Engineer: Which surface does this minibinder cover? The target is a putative bacterial iron-only hydrogenase system regulator.

Target sequence: MNNRIGVVGIVIEDSQQVDKINDILHVHAGVIAGRMGIPHPNGRDVNVISIVVDGTTDDIGSLTGKLGVLNGVSVKSALSKKTY

Starting binder, 90 residues: SEEEKKREETIYKAFKLMSEAMEKGKFSKEELEELIEKFKKVLGVEEVEIKKDEKGKKIIIELENKDMTLIMLFDDGKLKAIFLLIRRNQ

Computed backbone of the complex, before any changes:
């Protein structure tokens, strides 16, 4: 109804959280239009996931909120100003 | 719907396998072939598009079903990036 298009960046420094991250993404699969993964950029012990989201601010906020409480995981989003 | 639930289950399996590939990071020729077969099973596809540079070091692998496109980029056996595009038909 009032969807926004955006990106959510996920920086993973604690690999033990990966299963929880995948479970959260599964619950919110309906708002995910794409996913990119870059393992160990420049050889650093960190993984980066970026997802393209298409959903309401409530759905996207629930997704980012769940990810944001995970230790060793940094999450930021950028959403369109227009709704679709 | 049953179709939407099956699609979401496929997305989940793809996400999990993408994370496993990222954790592993580096693949022998045999390990890459195994990874490709796993993605073929997850996506339910038989065909794979593979492009290689002149030296065979940089490899682009693409798998596609009606709902999704998976792309993997390798450089000398190292996974450099992995992408999943998800198409939702309204």

Analyst: It covers a helix and a neighboring strand. The binder's first helix lies across target Asn22, Leu25 and His26 and reaches Arg35 and Pro39. Its fourth strand pairs with the target strand through backbone hydrogen bonds to Ala33, Arg35 and Gly37. All structures and binding outcomes here are computed, not measured.

Engineer: What does E8K do in the binder's first helix?

Analyst: Predicted affinity is essentially unchanged. Both glutamate and lysine only graze target His26, Ala29 and Gly30, which may be why reversing the charge matters so little. The starting sequence remains the working design, the one each mutant is built on and compared with.

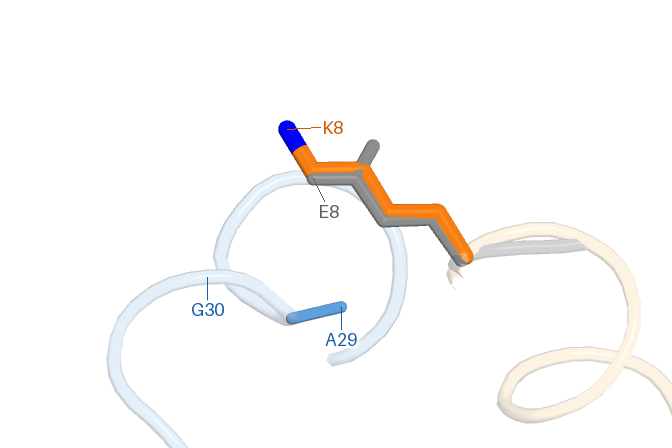
E8K beside target Ala29 and Gly30, with the old side chain gray, the new one orange and target residues blue. Dashes in these pictures mark polar contacts in a single prediction; some don't hold up in repeat predictions, and the text doesn't count them.

Engineer: How about F15I with R88I?

Analyst: Predicted affinity decreases sharply. Binder Phe15 rests against target Leu25, Ile32 and Arg35, while binder Arg88, in a loop, touches target Gly30. The mutant cannot be placed reliably, so its contacts are unknown. Isoleucine may cover the patch less well than a broad ring, but either mutation could be responsible.

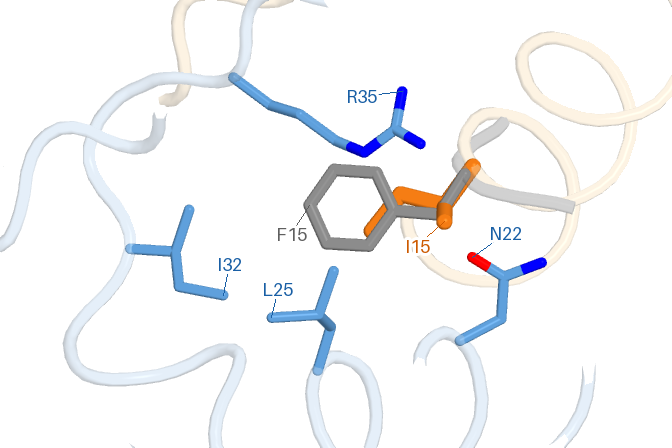
F15I with target Asn22, Leu25, Ile32 and Arg35.

Engineer: And F15L alone?

Analyst: It decreases predicted affinity. Leucine keeps target Arg35 and picks up Ala29 but loses Leu25 and Ile32, suggesting that this patch needs the ring's reach as well as its hydrophobicity. Elsewhere, binder Lys16 gains target His26, binder Met22 loses target Asn47, and binder Glu23 comes near the like charge of target Asp19. The binder keeps Phe15.

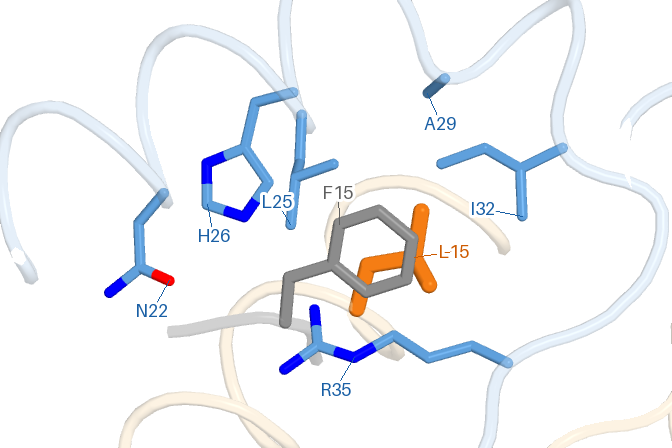
F15L among target residues including Leu25, Ala29, Ile32 and Arg35.

Engineer: What happens with E8D?

Analyst: Predicted affinity holds steady, and the mutation is not kept. The shorter acid still skims target His26 and Ala29 but no longer Gly30, a contact that was marginal anyway.

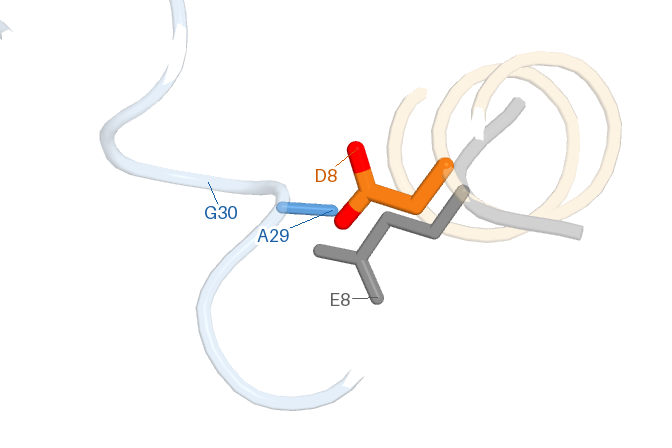
E8D near target Ala29 and Gly30.

Engineer: What about F83V and I86M, on the binder's fourth strand?

Analyst: Predicted affinity increases, and both enter the working design. Binder Val83 sits against target Met36, as the phenylalanine did. Binder Met86 retains the packing on target Ile32 and Ala33 and the backbone hydrogen bond to Ala33, and adds Gly34. Valine generally suits strands, and flexible methionine can lie over the backbone that a glycine leaves exposed, though this mutant cannot separate their effects.

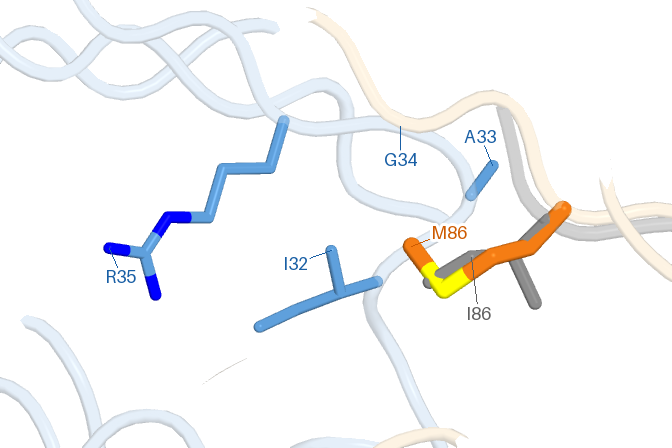
I86M along target Ile32, Ala33, Gly34 and Arg35.

Engineer: What follows from M22W with M86Y?

Analyst: A large decrease in predicted affinity. Binder Met22 fits against target Gly37, Ile38, Pro39 and Asn47, and binder Met86 against target Ile32 through Gly34. With the two aromatics, no dependable arrangement of the complex emerges. Rigid rings may be too bulky at one or both sites, so the methionines stay.

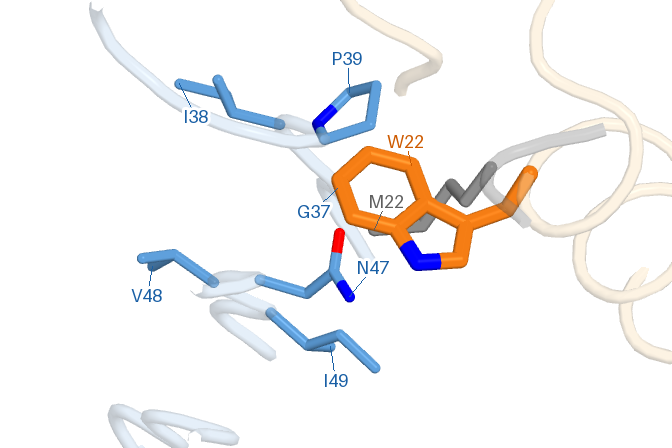
M22W with target residues including Gly37, Ile38, Pro39 and Asn47.

Engineer: And V83F, restoring the original residue?

Analyst: Predicted affinity decreases. Because binder Met86 is still present, this isolates a benefit from Val83, which stays. Both side chains touch target Met36, so the contacts don't explain the difference. Valine's preference for strands is one possible reason.

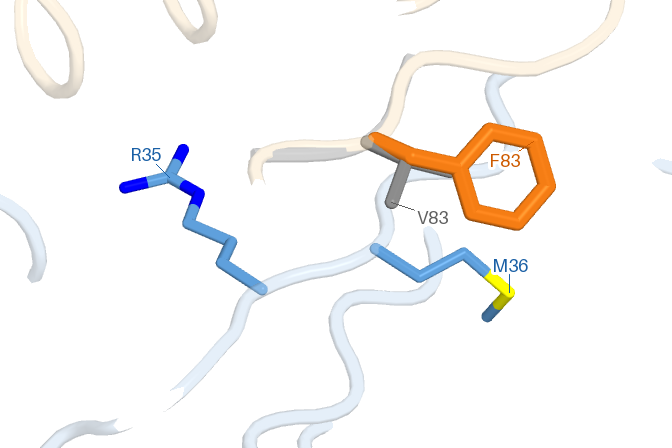
V83F beside target Arg35 and Met36.

Engineer: How does A81M fare on the same strand?

Analyst: There is no appreciable change in predicted affinity. Binder Ala81 hardly reaches target Gly37, Ile38 and Pro39, whereas methionine settles against Met36 and Ile38. The cost of ordering a flexible side chain may offset the added contact. Alanine stays.

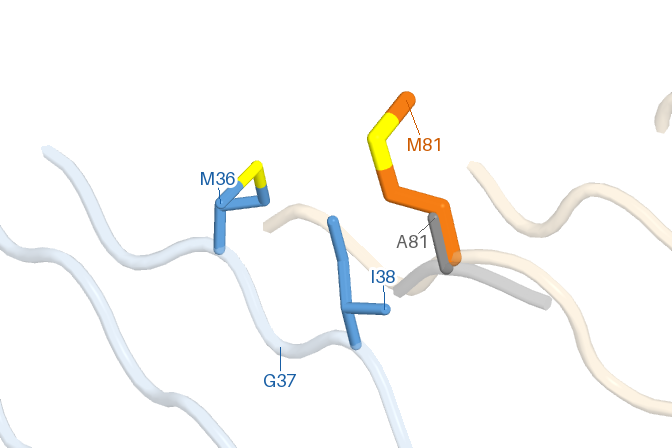
A81M with target Met36, Gly37 and Ile38.

Engineer: What about M22I together with I82H?

Analyst: The pair decreases predicted affinity. Of the methionine's target contacts, binder Ile22 keeps only Pro39. Binder His82 preserves the packing and backbone hydrogen bond with target Gly37 and adds Met36, but binder Val83 loses that same Met36, and binder Met18 loses target Arg35. Thinner packing is a plausible cause, without singling out either mutation.

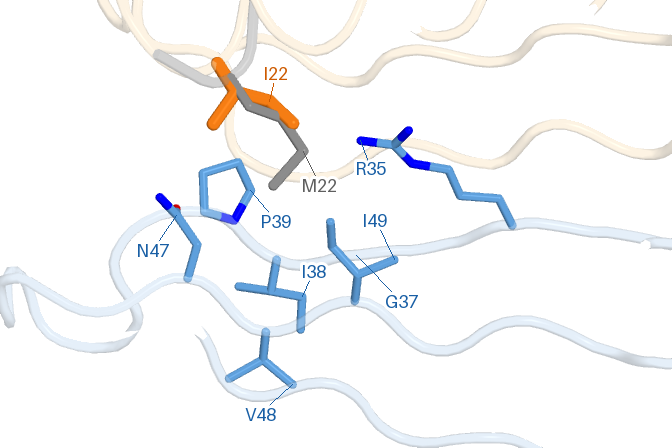
M22I amid target residues including Gly37, Ile38, Pro39 and Asn47.

Engineer: And Y12H with L79R?

Analyst: Predicted affinity decreases steeply. In the working design, binder Tyr12 leans on target His26 and binder Leu79 on target Pro39. The mutant's placement is too uncertain to assign contacts. A smaller ring at one site or a charge replacing a hydrophobic group at the other could be disruptive.

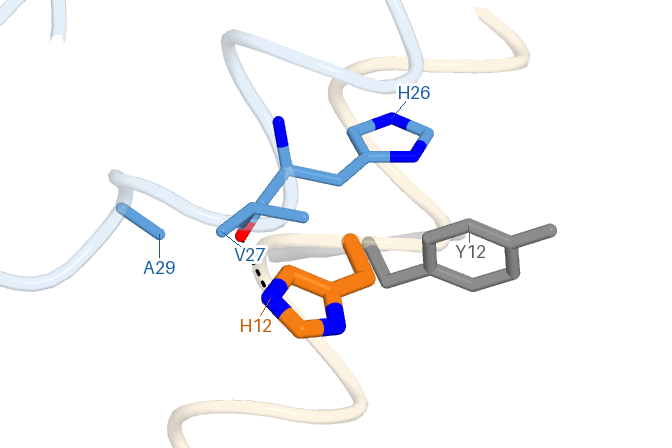
Y12H near target His26, Val27 and Ala29.

Engineer: What does A81Y do?

Analyst: It decreases predicted affinity. Despite its size, tyrosine only brushes target Gly37 and Ile38, and alanine's faint contact with Pro39 disappears. Such small differences offer no clear explanation.

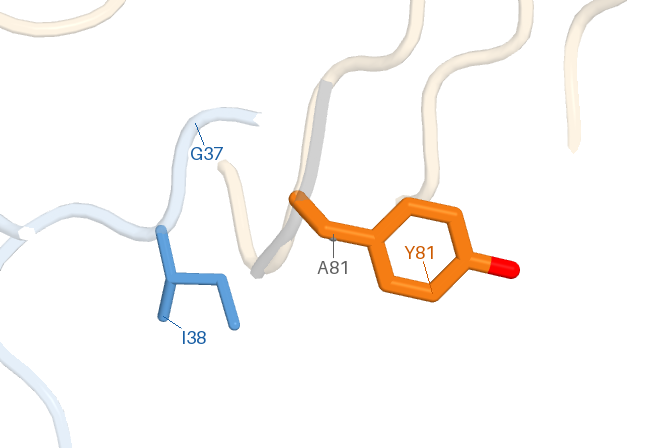
A81Y beside target Gly37 and Ile38.

Engineer: How about M22E?

Analyst: Predicted affinity increases, and Glu22 joins the working design. It gives up the methionine's packing on target Gly37, Ile38 and Asn47, keeps Pro39, and forms a salt bridge with Arg35. Pairing with that positive charge appears to be worth more than the lost packing. Contacts also appear farther along the helix and may contribute: binder Glu8 meets target Ala29, binder Glu9 hydrogen-bonds to target His26, and binder Tyr12 touches target Asn22.

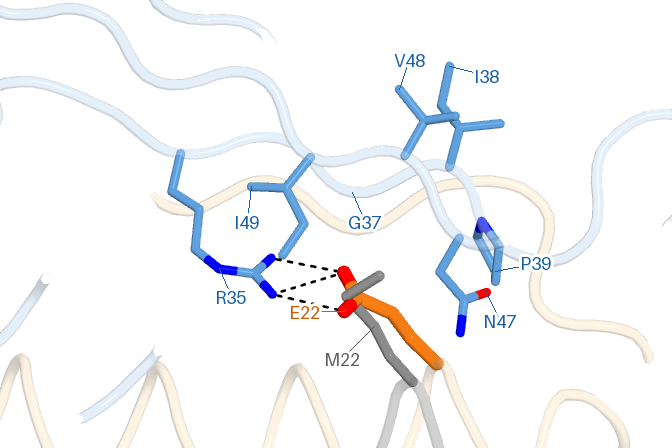
M22E with target residues including Arg35, Gly37, Pro39 and Asn47.

Engineer: What happens with E22R and I82V?

Analyst: There is a large decrease in predicted affinity. Binder Arg22 packs broadly, on target Gly37, Ile38, Pro39, Asn47 and Ile49, but replaces the salt bridge with a positive charge beside Arg35. Binder Val82 keeps the isoleucine's contacts with target Gly37. The newly gained contacts of binder Glu8, Glu9 and Tyr12 vanish, while binder Phe15 gains target His26. Repulsion is a likely cause, although I82V may contribute.

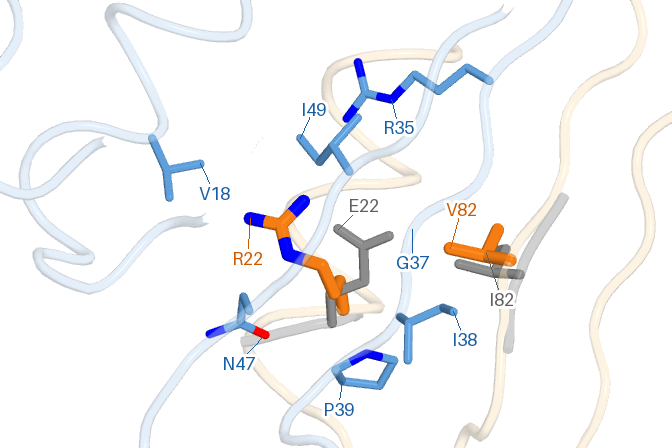
E22R and I82V with target residues including Arg35, Gly37, Pro39 and Ile49.

Engineer: And E22H by itself?

Analyst: Again, predicted affinity decreases sharply. Histidine lies against target Gly37, Ile38 and Pro39 and both touches and hydrogen-bonds to Asn47, but the salt bridge is gone. The other helix contacts shift just as in the previous mutant. Since histidine is mostly neutral, losing the acid seems costly even without outright repulsion. The binder keeps Glu22.

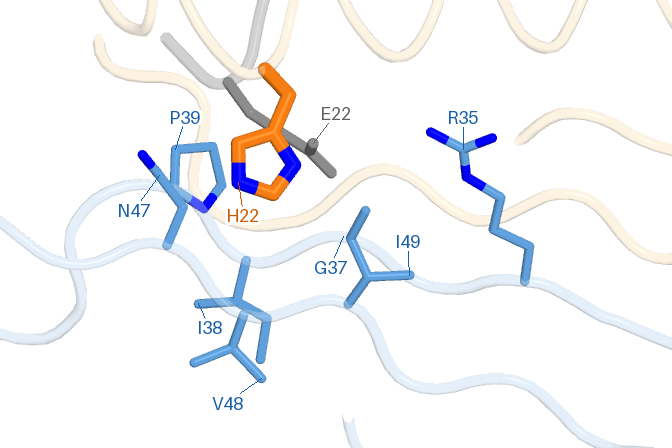
E22H among target residues including Arg35, Pro39 and Asn47.

Engineer: What about K80R?

Analyst: Predicted affinity stays about level, and lysine remains. Either side chain at this strand position makes only glancing contact with target Gly37, Ile38 and Pro39, and the charge is the same.

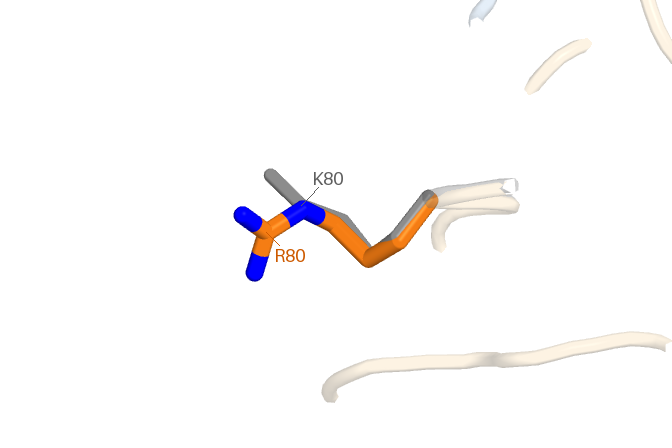
K80R, with no target residue close enough to be drawn.

Engineer: How does E8S fare?

Analyst: It leaves predicted affinity much the same. Serine trades the glutamate's packing on target Ala29 for a hydrogen bond to His26, apparently an even exchange, and is not carried forward.

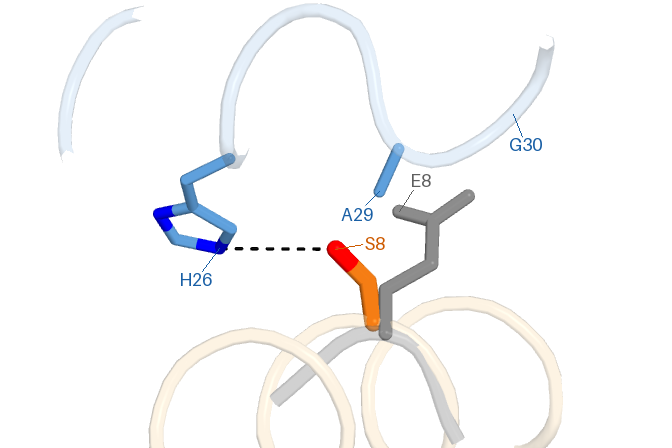
E8S near target His26, Ala29 and Gly30.

Engineer: And Y12I with R88E?

Analyst: Predicted affinity decreases. Binder Tyr12 contacts target Asn22 and His26 and hydrogen-bonds to Asp23, while isoleucine, with neither ring nor hydroxyl, keeps only His26. Binder Arg88 hydrogen-bonds to the backbone of target Gly30, whereas glutamate finds no lasting partner. Binder Glu8 and Glu9 also lose their contacts with target Ala29 and His26. Both mutations remove interactions, so both may matter.

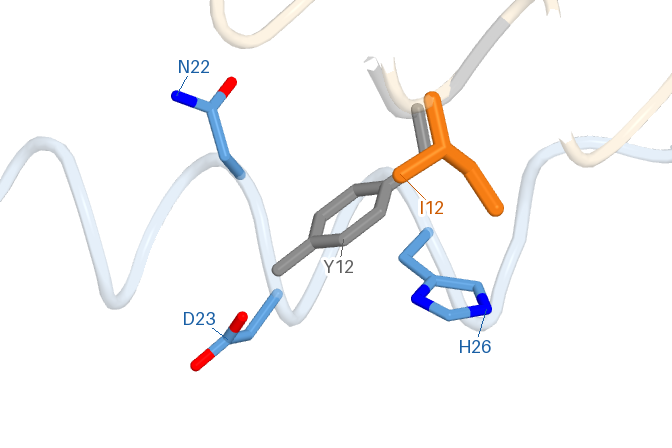
Y12I with target Asn22, Asp23 and His26.

Engineer: What does F15L do with V83R?

Analyst: Together they decrease predicted affinity greatly. Binder Leu15 holds target Leu25 and Arg35 but loses Ile32, and binder Arg83 touches target Met36 as valine did. Binder Glu9, Tyr12 and Met86 lose target His26, Asn22 and Gly34, respectively. F15L was unfavorable alone in the starting design, and a charge beside nonpolar target Met36 may add to the cost.

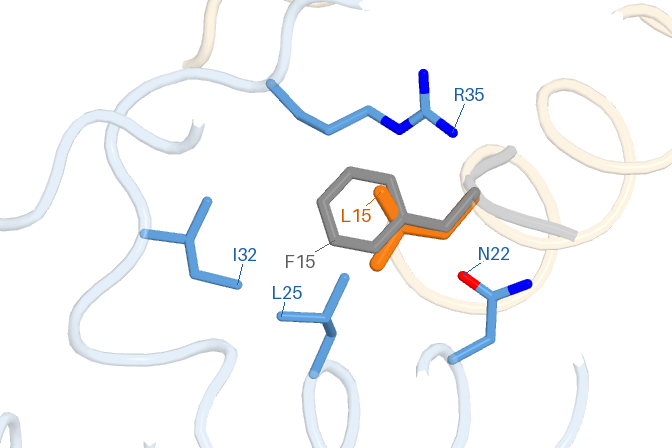
F15L beside target Asn22, Leu25, Ile32 and Arg35.

Engineer: Which design comes out best overall?

Analyst: The one carrying M22E, F83V and I86M. Its predicted affinity is far higher than the starting design's, and its interface is modelled with confidence.

Final sequence: SEEEKKREETIYKAFKLMSEAEEKGKFSKEELEELIEKFKKVLGVEEVEIKKDEKGKKIIIELENKDMTLIMLFDDGKLKAIVLLMRRNQ

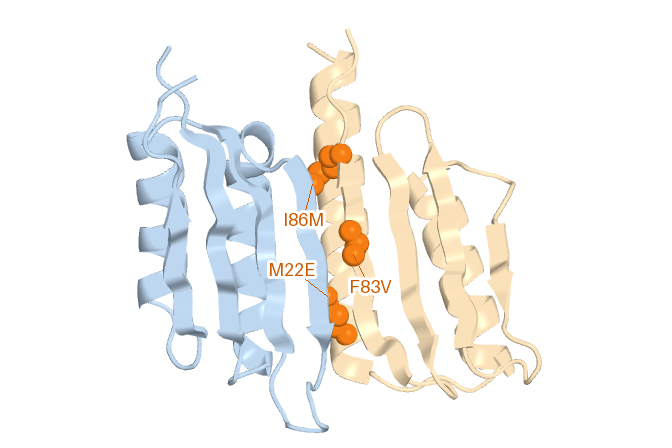
The whole final complex, with the target pale blue, the binder pale orange and the side chains that differ from the start as orange spheres.

Engineer: So what does this target want from a binder?

Analyst: The predictions favor a helix that surrounds target Arg35, with binder Glu22 supplying a negative charge, Ser19 a hydrogen bond, and Phe15 and Met18 the packing. They favor keeping the binder's aromatics too: Phe15 over target Leu25 and Ile32, and Tyr12 by target Asp23 and His26, though the tyrosine is only ever changed alongside another residue.

On the strand, binder positions 82, 84 and 86 supply the backbone pairing. The favored side chains there are nonpolar and modest in size, with binder Val83 on target Met36, binder Met86 over target Ile32 through Gly34, and binder Leu79 on target Pro39. Just beyond, binder Arg88 donates a hydrogen bond to target Gly30. Among these, only Val83 is supported by a single mutation.

Binder positions 8 and 80 tolerate the substitutions tried without gaining from them. The predictions disfavor arginine or histidine at binder position 22, smaller aliphatic residues at 15, and aromatics at 81 or 83. Added packing does not reliably raise predicted affinity here, and at position 22 it appears to count for less than complementing the charge of target Arg35.